# Side-chain changes in a minibinder against an ACT domain-containing protein

A strand methionine sits in this binding site, with a helix to one side and a mixed hydrophobic and charged sheet surface to the other. The target is an ACT domain-containing protein from an Actinomycetota bacterium, and the binder is an 88-residue miniprotein.

Target sequence: MREFTVTLANRPGQLAQLAKLLADHGVHLESLAAVALDGESIVRFLPQEPGLARRALDEAGLHYEEHPVLDTFVHGNTDALVELTEQLARAGVNIESMYLLHTNAEGRHFALIVDDTEAARSTLGT

Starting binder: RSSSRRWRLVASSVYVKRTPSGDLAIIQASIYASERDGKRKYALIVEVFYLDDDGNELLINASASSDSYDDIEAVRRRVTRRAEAAVQ

A model of the two together, with the target as the first chain:
């Protein structure tokens, strides 16, 4: 799984055009977040099909960045999430982005973007 | 293509804090930079998500600031204040 970041002009219909572009290429989204910043919109999303998303963005001539995602399941309550963040901090790993993907009776499934993926994997035992 | 200012992410951090009500606040602070006419601007975006143990209900309370900062360390100090305010 990968996080994609796209900057759009903050004009009517730009986000809808992006959503249509992705849908037309068969891209399904785990998550999407958009914020406005002056004359731009910053869109972050997690496609289920990163190869298709990349092709769609390349064909549209859109500038984008990709970041690897650590997919982790946090067992238990929210104290377990606090402990995970402290564990990463002790290892010198910065969490740059976090997405809650799914919650079930046993815990919560998160997507993490970190500054040092290999250190995070080593720390979390993934 | 865009004709607008091009903002680039230059720093991002997630903070996790308990609120007084016991909910967990997940705070993402993102610093963007742009350059125009040889002048650099920084912008701070703070996104707050609230999570409790009884469910996965998230309240998204995103705020964006395009205040002109010439010094990234001033923006980093602002991040701390915004994170503290989010859990009051």
């Amino acid at each position: 799984m990968r996080e994609f970041t796209v900057t759009l002009a903050n004009r009517p219909g730009q986000l809808a055009q992006l959503a249509k572009l992705l849908a037309d290429h068969g891209v399904h989204l785990e998550s999407l977040a958009a914020v406005a910043l002056d004359g731009e919109s910053i869109v972050r999303f997690l496609p289920q099909e990163p190869g298709l998303a990349r092709r769609a963005l390349d064909e549209a001539g859109l500038h984008y960045e990709e970041h690897p995602v650590l997919d982790t399941f946090v067992h238990g309550n929210t104290d377990a999430l606090v402990e995970l963040t402290e564990q990463l901090a002790r290892a010198g790993v910065n969490i740059e982005s976090m997405y809650l993907l799914h919650t079930n009776a046993e815990g919560r499934h998160f997507a993490l973007i970190v500054d040092d993926t290999e250190a995070a994997r080593s720390t979390l035992g993934t | 293509r865009s004709s607008s200012r091009r903002w680039r992410l230059v720093a991002s951090s997630v903070y996790v804090k308990r609120t007084p009500s016991g909910d967990l606040a997940i705070i993402q602070a993102s610093i963007y930079a742009s350059e125009r006419d040889g002048k650099r601007k920084y912008a701070l975006i703070v996104e707050v998500f609230y999570l409790d143990d009884d469910g996965n209900e998230l309240l998204i309370n995103a705020s964006a600031s395009s205040d002109s900062y010439d010094d990234i360390e001033a923006v980093r100090r602002r991040v701390t204040r915004r994170a503290e305010a989010a859990v009051q």

All structures and outcomes here are computed predictions, and real binding may differ. Each variant is made from, and compared with, the best design so far, called the incumbent. Changes are always in the binder.

## V16L and A62V

V16L with A62V is predicted to strengthen binding. On binder strand 1, valine touches only target T85, while the longer leucine also reaches L81 and V82 on that helix. Binder V62 makes no stable contact, so better helix coverage is the likelier cause, though neither change is isolated. Both carry forward.

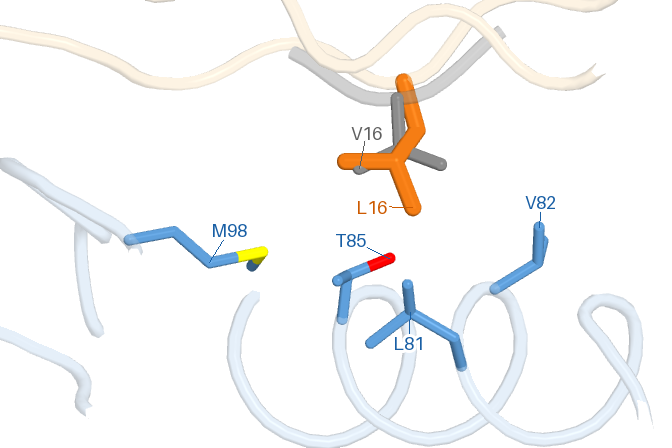
V16L beside target L81, V82 and T85, with the old side chain gray, the new one orange and target residues blue. Each close-up shows one of several predicted models, with close polar atoms joined by dashes; only those that persist from model to model count as bonds in the text.

## S13R and Q28N

With S13R and Q28N, the modelled interface deteriorates. Binder position 13 loses its hydrogen bond to target N94. On strand 2, position 28 trades target S97 for a hydrogen bond to the M98 backbone and packing against M98 and Y99. Either change could be responsible, and the incumbent stays.

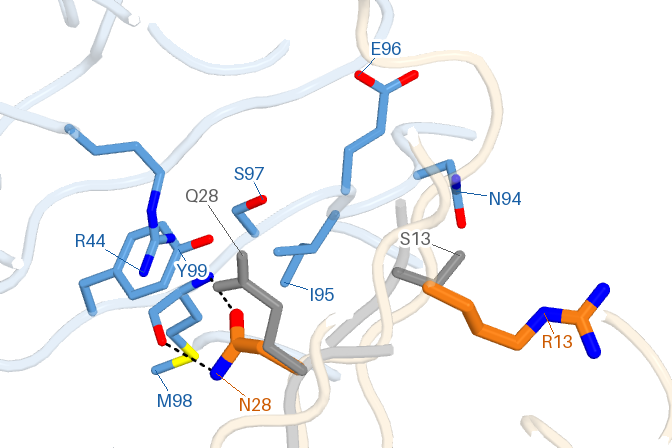
S13R and Q28N with target N94, S97, M98 and Y99.

## Q28F

Predicted affinity decreases with Q28F. The ring lies against target S97 and M98 but cannot replace glutamine's hydrogen bond to S97, suggesting that this spot prefers a polar partner. The change is dropped.

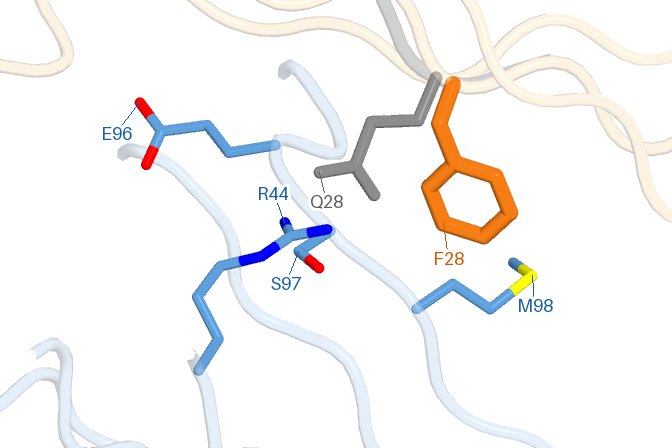
Q28F beside target S97 and M98.

## W7F, Q28N and S30R

Combining W7F, Q28N and S30R improves the modelled interface. In the binder's opening loop, F7 gives up tryptophan's hydrogen bond to the target L37 backbone, but reaches I42 and bonds through its own backbone to T7. Binder N28 again engages target M98 and Y99.

On strand 2, where serine had no lasting contact, R30 forms a salt bridge with target E3 and hydrogen bonds to S97 and Y99, despite the nearby positive charge of target R44. All three changes enter the incumbent and share the credit.

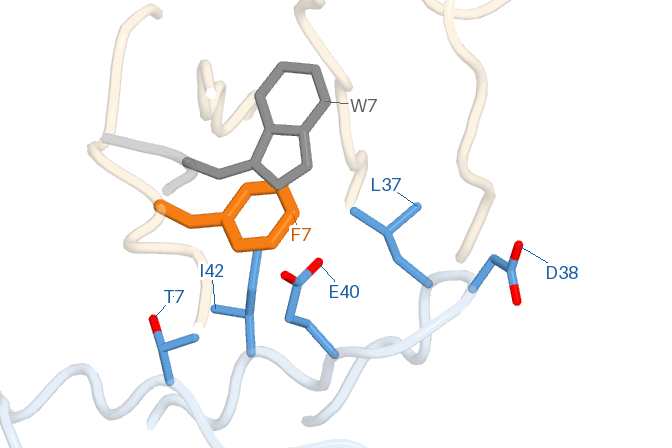
W7F among target T7, L37, E40 and I42.

## S13R

Alone, S13R is predicted to weaken binding and is discarded. Serine now only grazes target E96, and arginine merely brushes N94 through E96. Local contacts explain little, although the salt bridge from binder R5 to target E40 disappears. S13R may therefore have burdened its earlier pairing with Q28N.

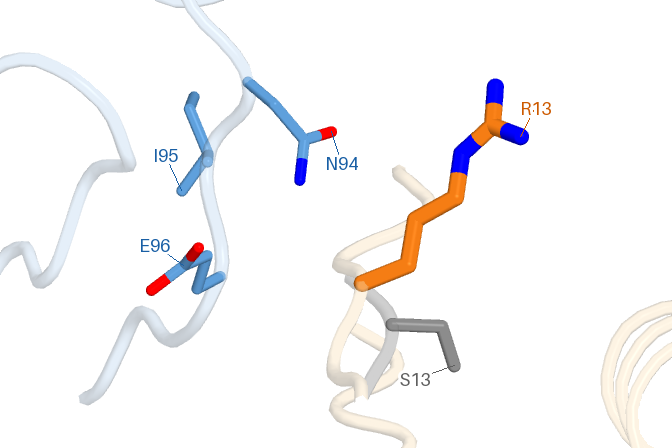
S13R near target N94, I95 and E96.

## I45V

I45V increases predicted affinity and is kept. This strand 3 residue retains target V35 and releases A33. Elsewhere, binder S12 gains hydrogen bonds to target E96 and S97, and the binder L9 backbone gains one to target E65. The smaller side chain may let the sheet settle more comfortably.

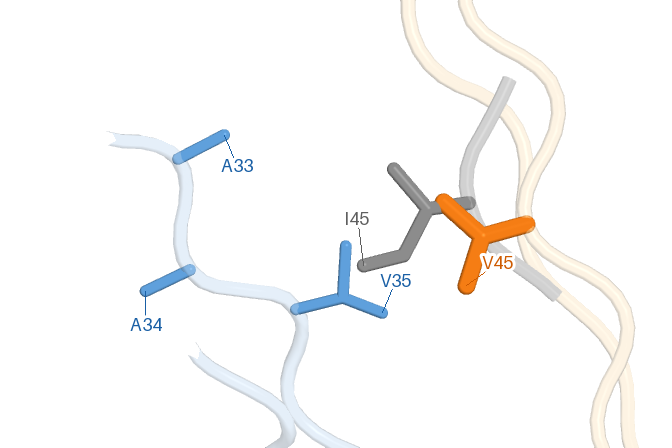
I45V beside target A33 and V35.

## R8K, V14W and R36N

The modelled interface deteriorates sharply with R8K, V14W and R36N, so none is kept. Lysine preserves the contact with target E65, but asparagine forfeits a salt bridge to E40. At binder position 14, tryptophan adds target T85 and loses E96. Crowding there and the lost charge pair are both plausible causes.

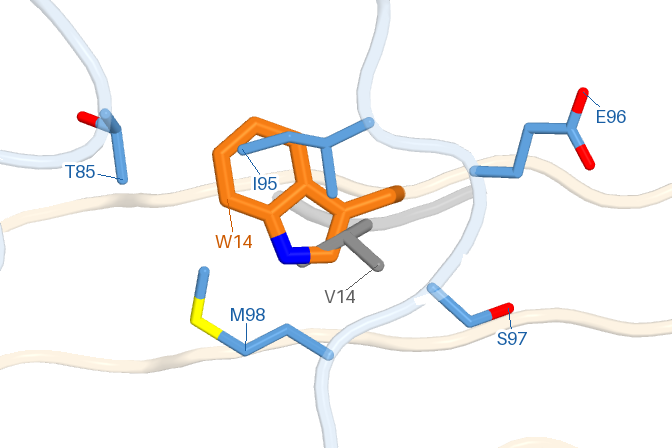
V14W among target T85, I95, S97 and M98.

## A64G

A64G is predicted to weaken binding greatly, and alanine stays. Either residue only skims the target near L37, so direct contacts hardly explain the loss. Glycine's flexibility may destabilize binder strand 4.

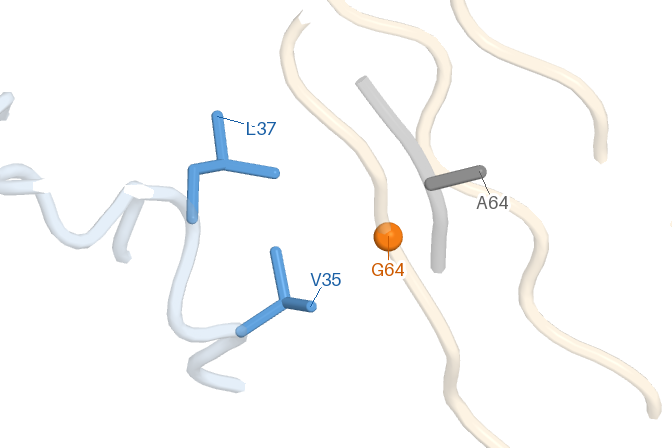
A64G near target V35 and L37.

## D52P and D53E

Predicted affinity decreases steeply with D52P and D53E, and both are dropped. Proline loses the backbone hydrogen bond to target R108. Binder loop residue D53 nestles against target N77 and T78, bonding to both backbone and side chain of the latter, whereas glutamate scarcely meets T78. The loop probably depends on precise geometry.

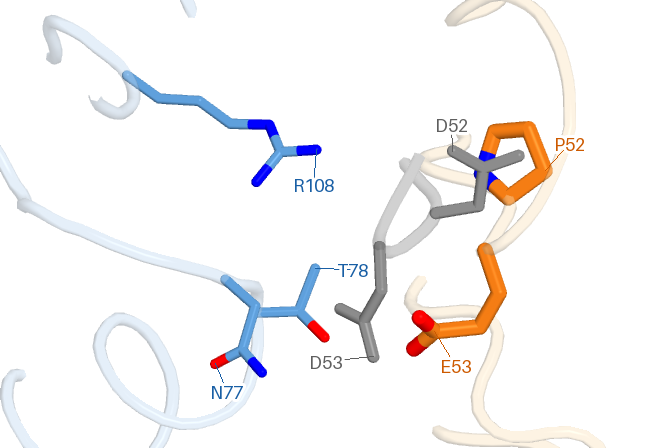
D52P and D53E with target N77, T78 and R108.

## R18I, R30Q and E47D

Together, R18I, R30Q and E47D are predicted to weaken binding markedly. Isoleucine loses the hydrogen bond to target T78 and the salt bridge to D79, while glutamine loses the bridge to E3. Aspartate still pairs with target R44. The arginine removals are the likely cost, and the incumbent stands.

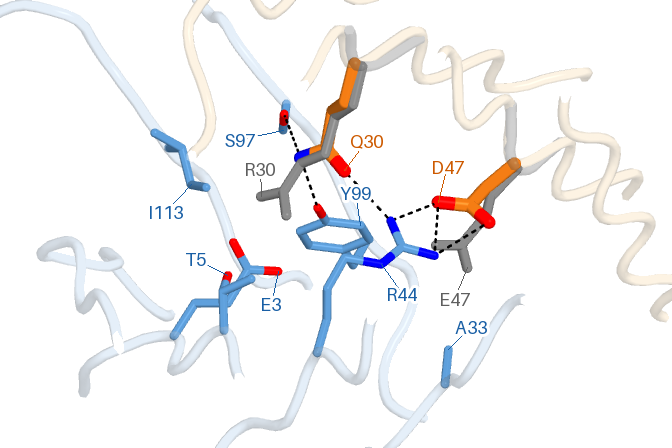
R30Q and E47D with target E3, R44, S97 and Y99.

## E57L

E57L causes a large decrease in predicted affinity and is rejected. On binder strand 4, leucine still rests against target L100 but cannot hydrogen-bond to T103. Packing alone apparently cannot replace glutamate's polar tip.

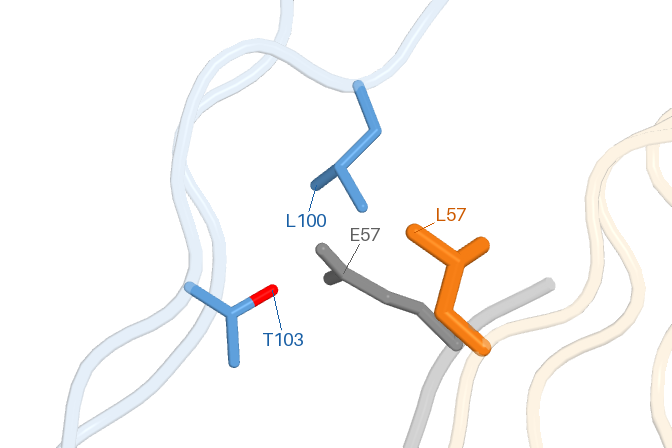
E57L beside target L100 and T103.

## R1K, R6S and E47G

With R1K, R6S and E47G, predicted affinity decreases. Binder position 1 remains uninvolved, while position 6 leaves target H63 to bond with E40. Glycine removes the salt bridge to target R44 and may loosen binder strand 3. These effects cannot be separated, and the incumbent remains.

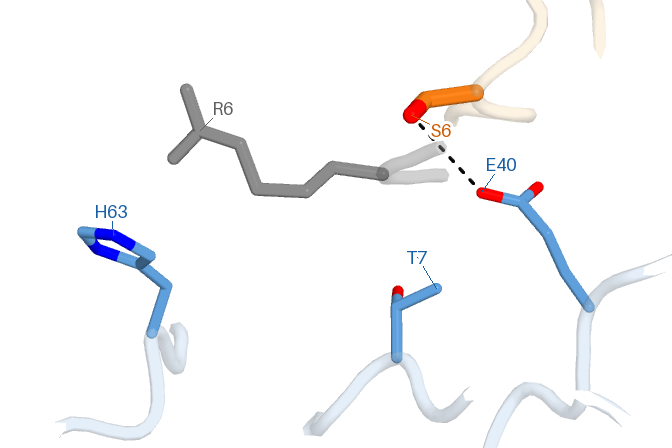
R6S with target T7, E40 and H63.

## L16Y, L24E and A43Q

The modelled interface deteriorates severely with L16Y, L24E and A43Q, which are discarded. The variant cannot be placed reliably, so its contacts are unknown. In the incumbent, the leucines cover the target helix from T78 to T85, and alanine meets target L37. Added bulk or buried charge could disrupt these patches.

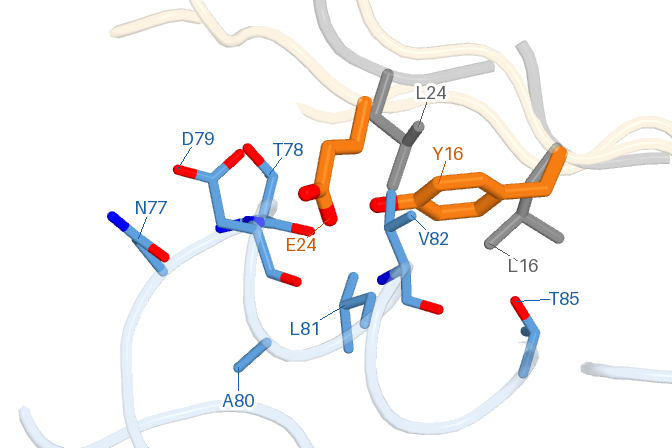
L16Y and L24E, overlaid on the incumbent's pose, near target T78, L81, V82 and T85.

## F7W, S12T and N28Q

F7W, S12T and N28Q are predicted to weaken binding and are not retained. The binder shifts: tryptophan regains its bond to the target L37 backbone but loses T7 and I42. Threonine lacks serine's bond to target S97, while glutamine gains one there but leaves Y99. This fits a preference for the smaller residues without singling one out.

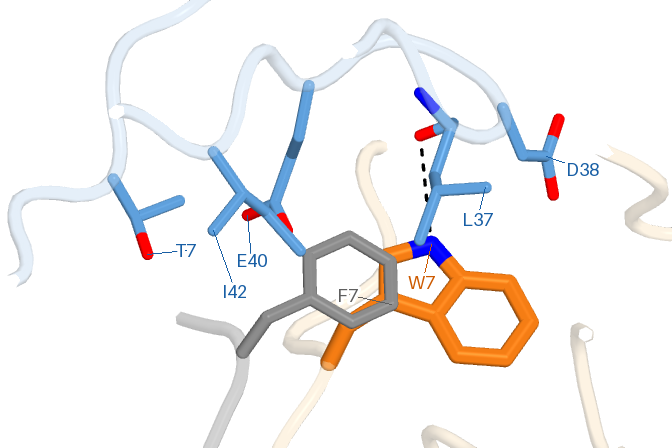
F7W among target T7, L37, D38, E40 and I42.

## Y32F and A64G

Pairing Y32F with A64G greatly decreases predicted affinity, leaving the incumbent in place. On binder strand 2, phenylalanine keeps target I42 and adds T5, while glycine again makes only glancing contact. Since A64G alone also fares badly, the effect of Y32F is unresolved.

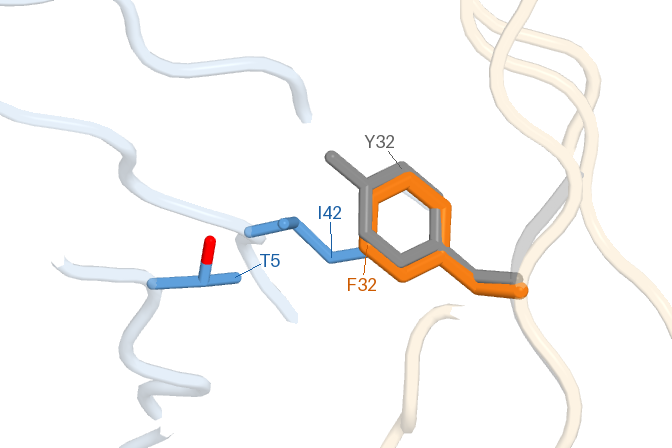
Y32F beside target T5 and I42.

## R30Q

With R30Q alone, the modelled interface deteriorates, so arginine stays. Glutamine keeps the hydrogen bonds to target S97 and Y99 and adds one to R44, but loses the E3 salt bridge and packing on Y99. These appear to outweigh any repulsion from target R44.

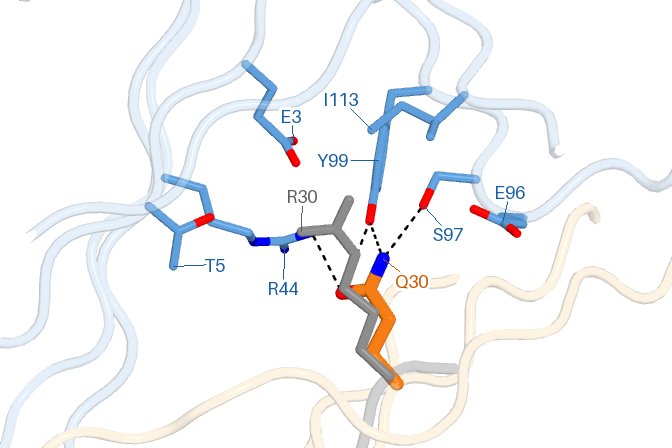
R30Q among target E3, R44, S97 and Y99.

## V16L, A62V, W7F, Q28N, S30R and I45V together

The best design overall carries these six changes, and its predicted binding is much stronger than the starting binder's, with a confidently modelled interface.

Final binder: RSSSRRFRLVASSVYLKRTPSGDLAIINARIYASERDGKRKYALVVEVFYLDDDGNELLINVSASSDSYDDIEAVRRRVTRRAEAAVQ

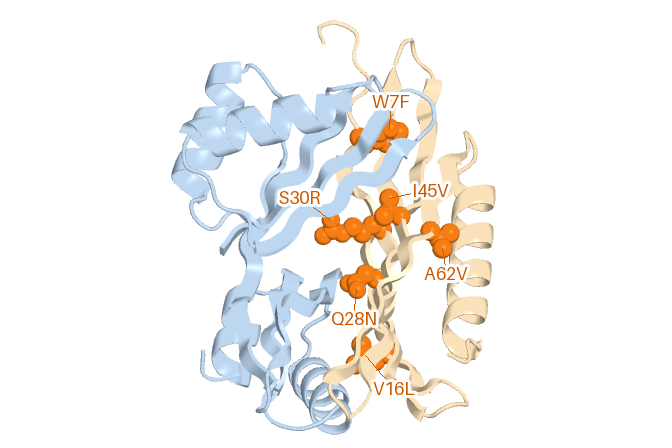
The final complex, with the target pale blue, the binder pale orange and side chains that differ from the start as orange spheres.

The predictions favor moderately sized hydrophobic side chains: binder L16 and L24 on the target helix, binder V14 against target I95 through M98, binder V45 on target V35, and binder F7 beside target L37 and I42. Of these, only position 45 is tested alone.

Around them, the predictions favor matched polar partners. Single changes support arginine at binder position 30 for target E3, glutamate at 57 for target T103, and an amide over a phenyl ring at 28. Grouped changes suggest keeping binder R18, R36 and E47 opposite target D79, E40 and R44, respectively, and binder D52 and D53 by target R108 and T78.

The predictions disfavor arginine at binder position 13, glycine at 64, and nonpolar replacements for the hydrogen-bonding groups at 28 and 57. Less certainly, they disfavor large aromatics at 14 and 16 and a charge at 24.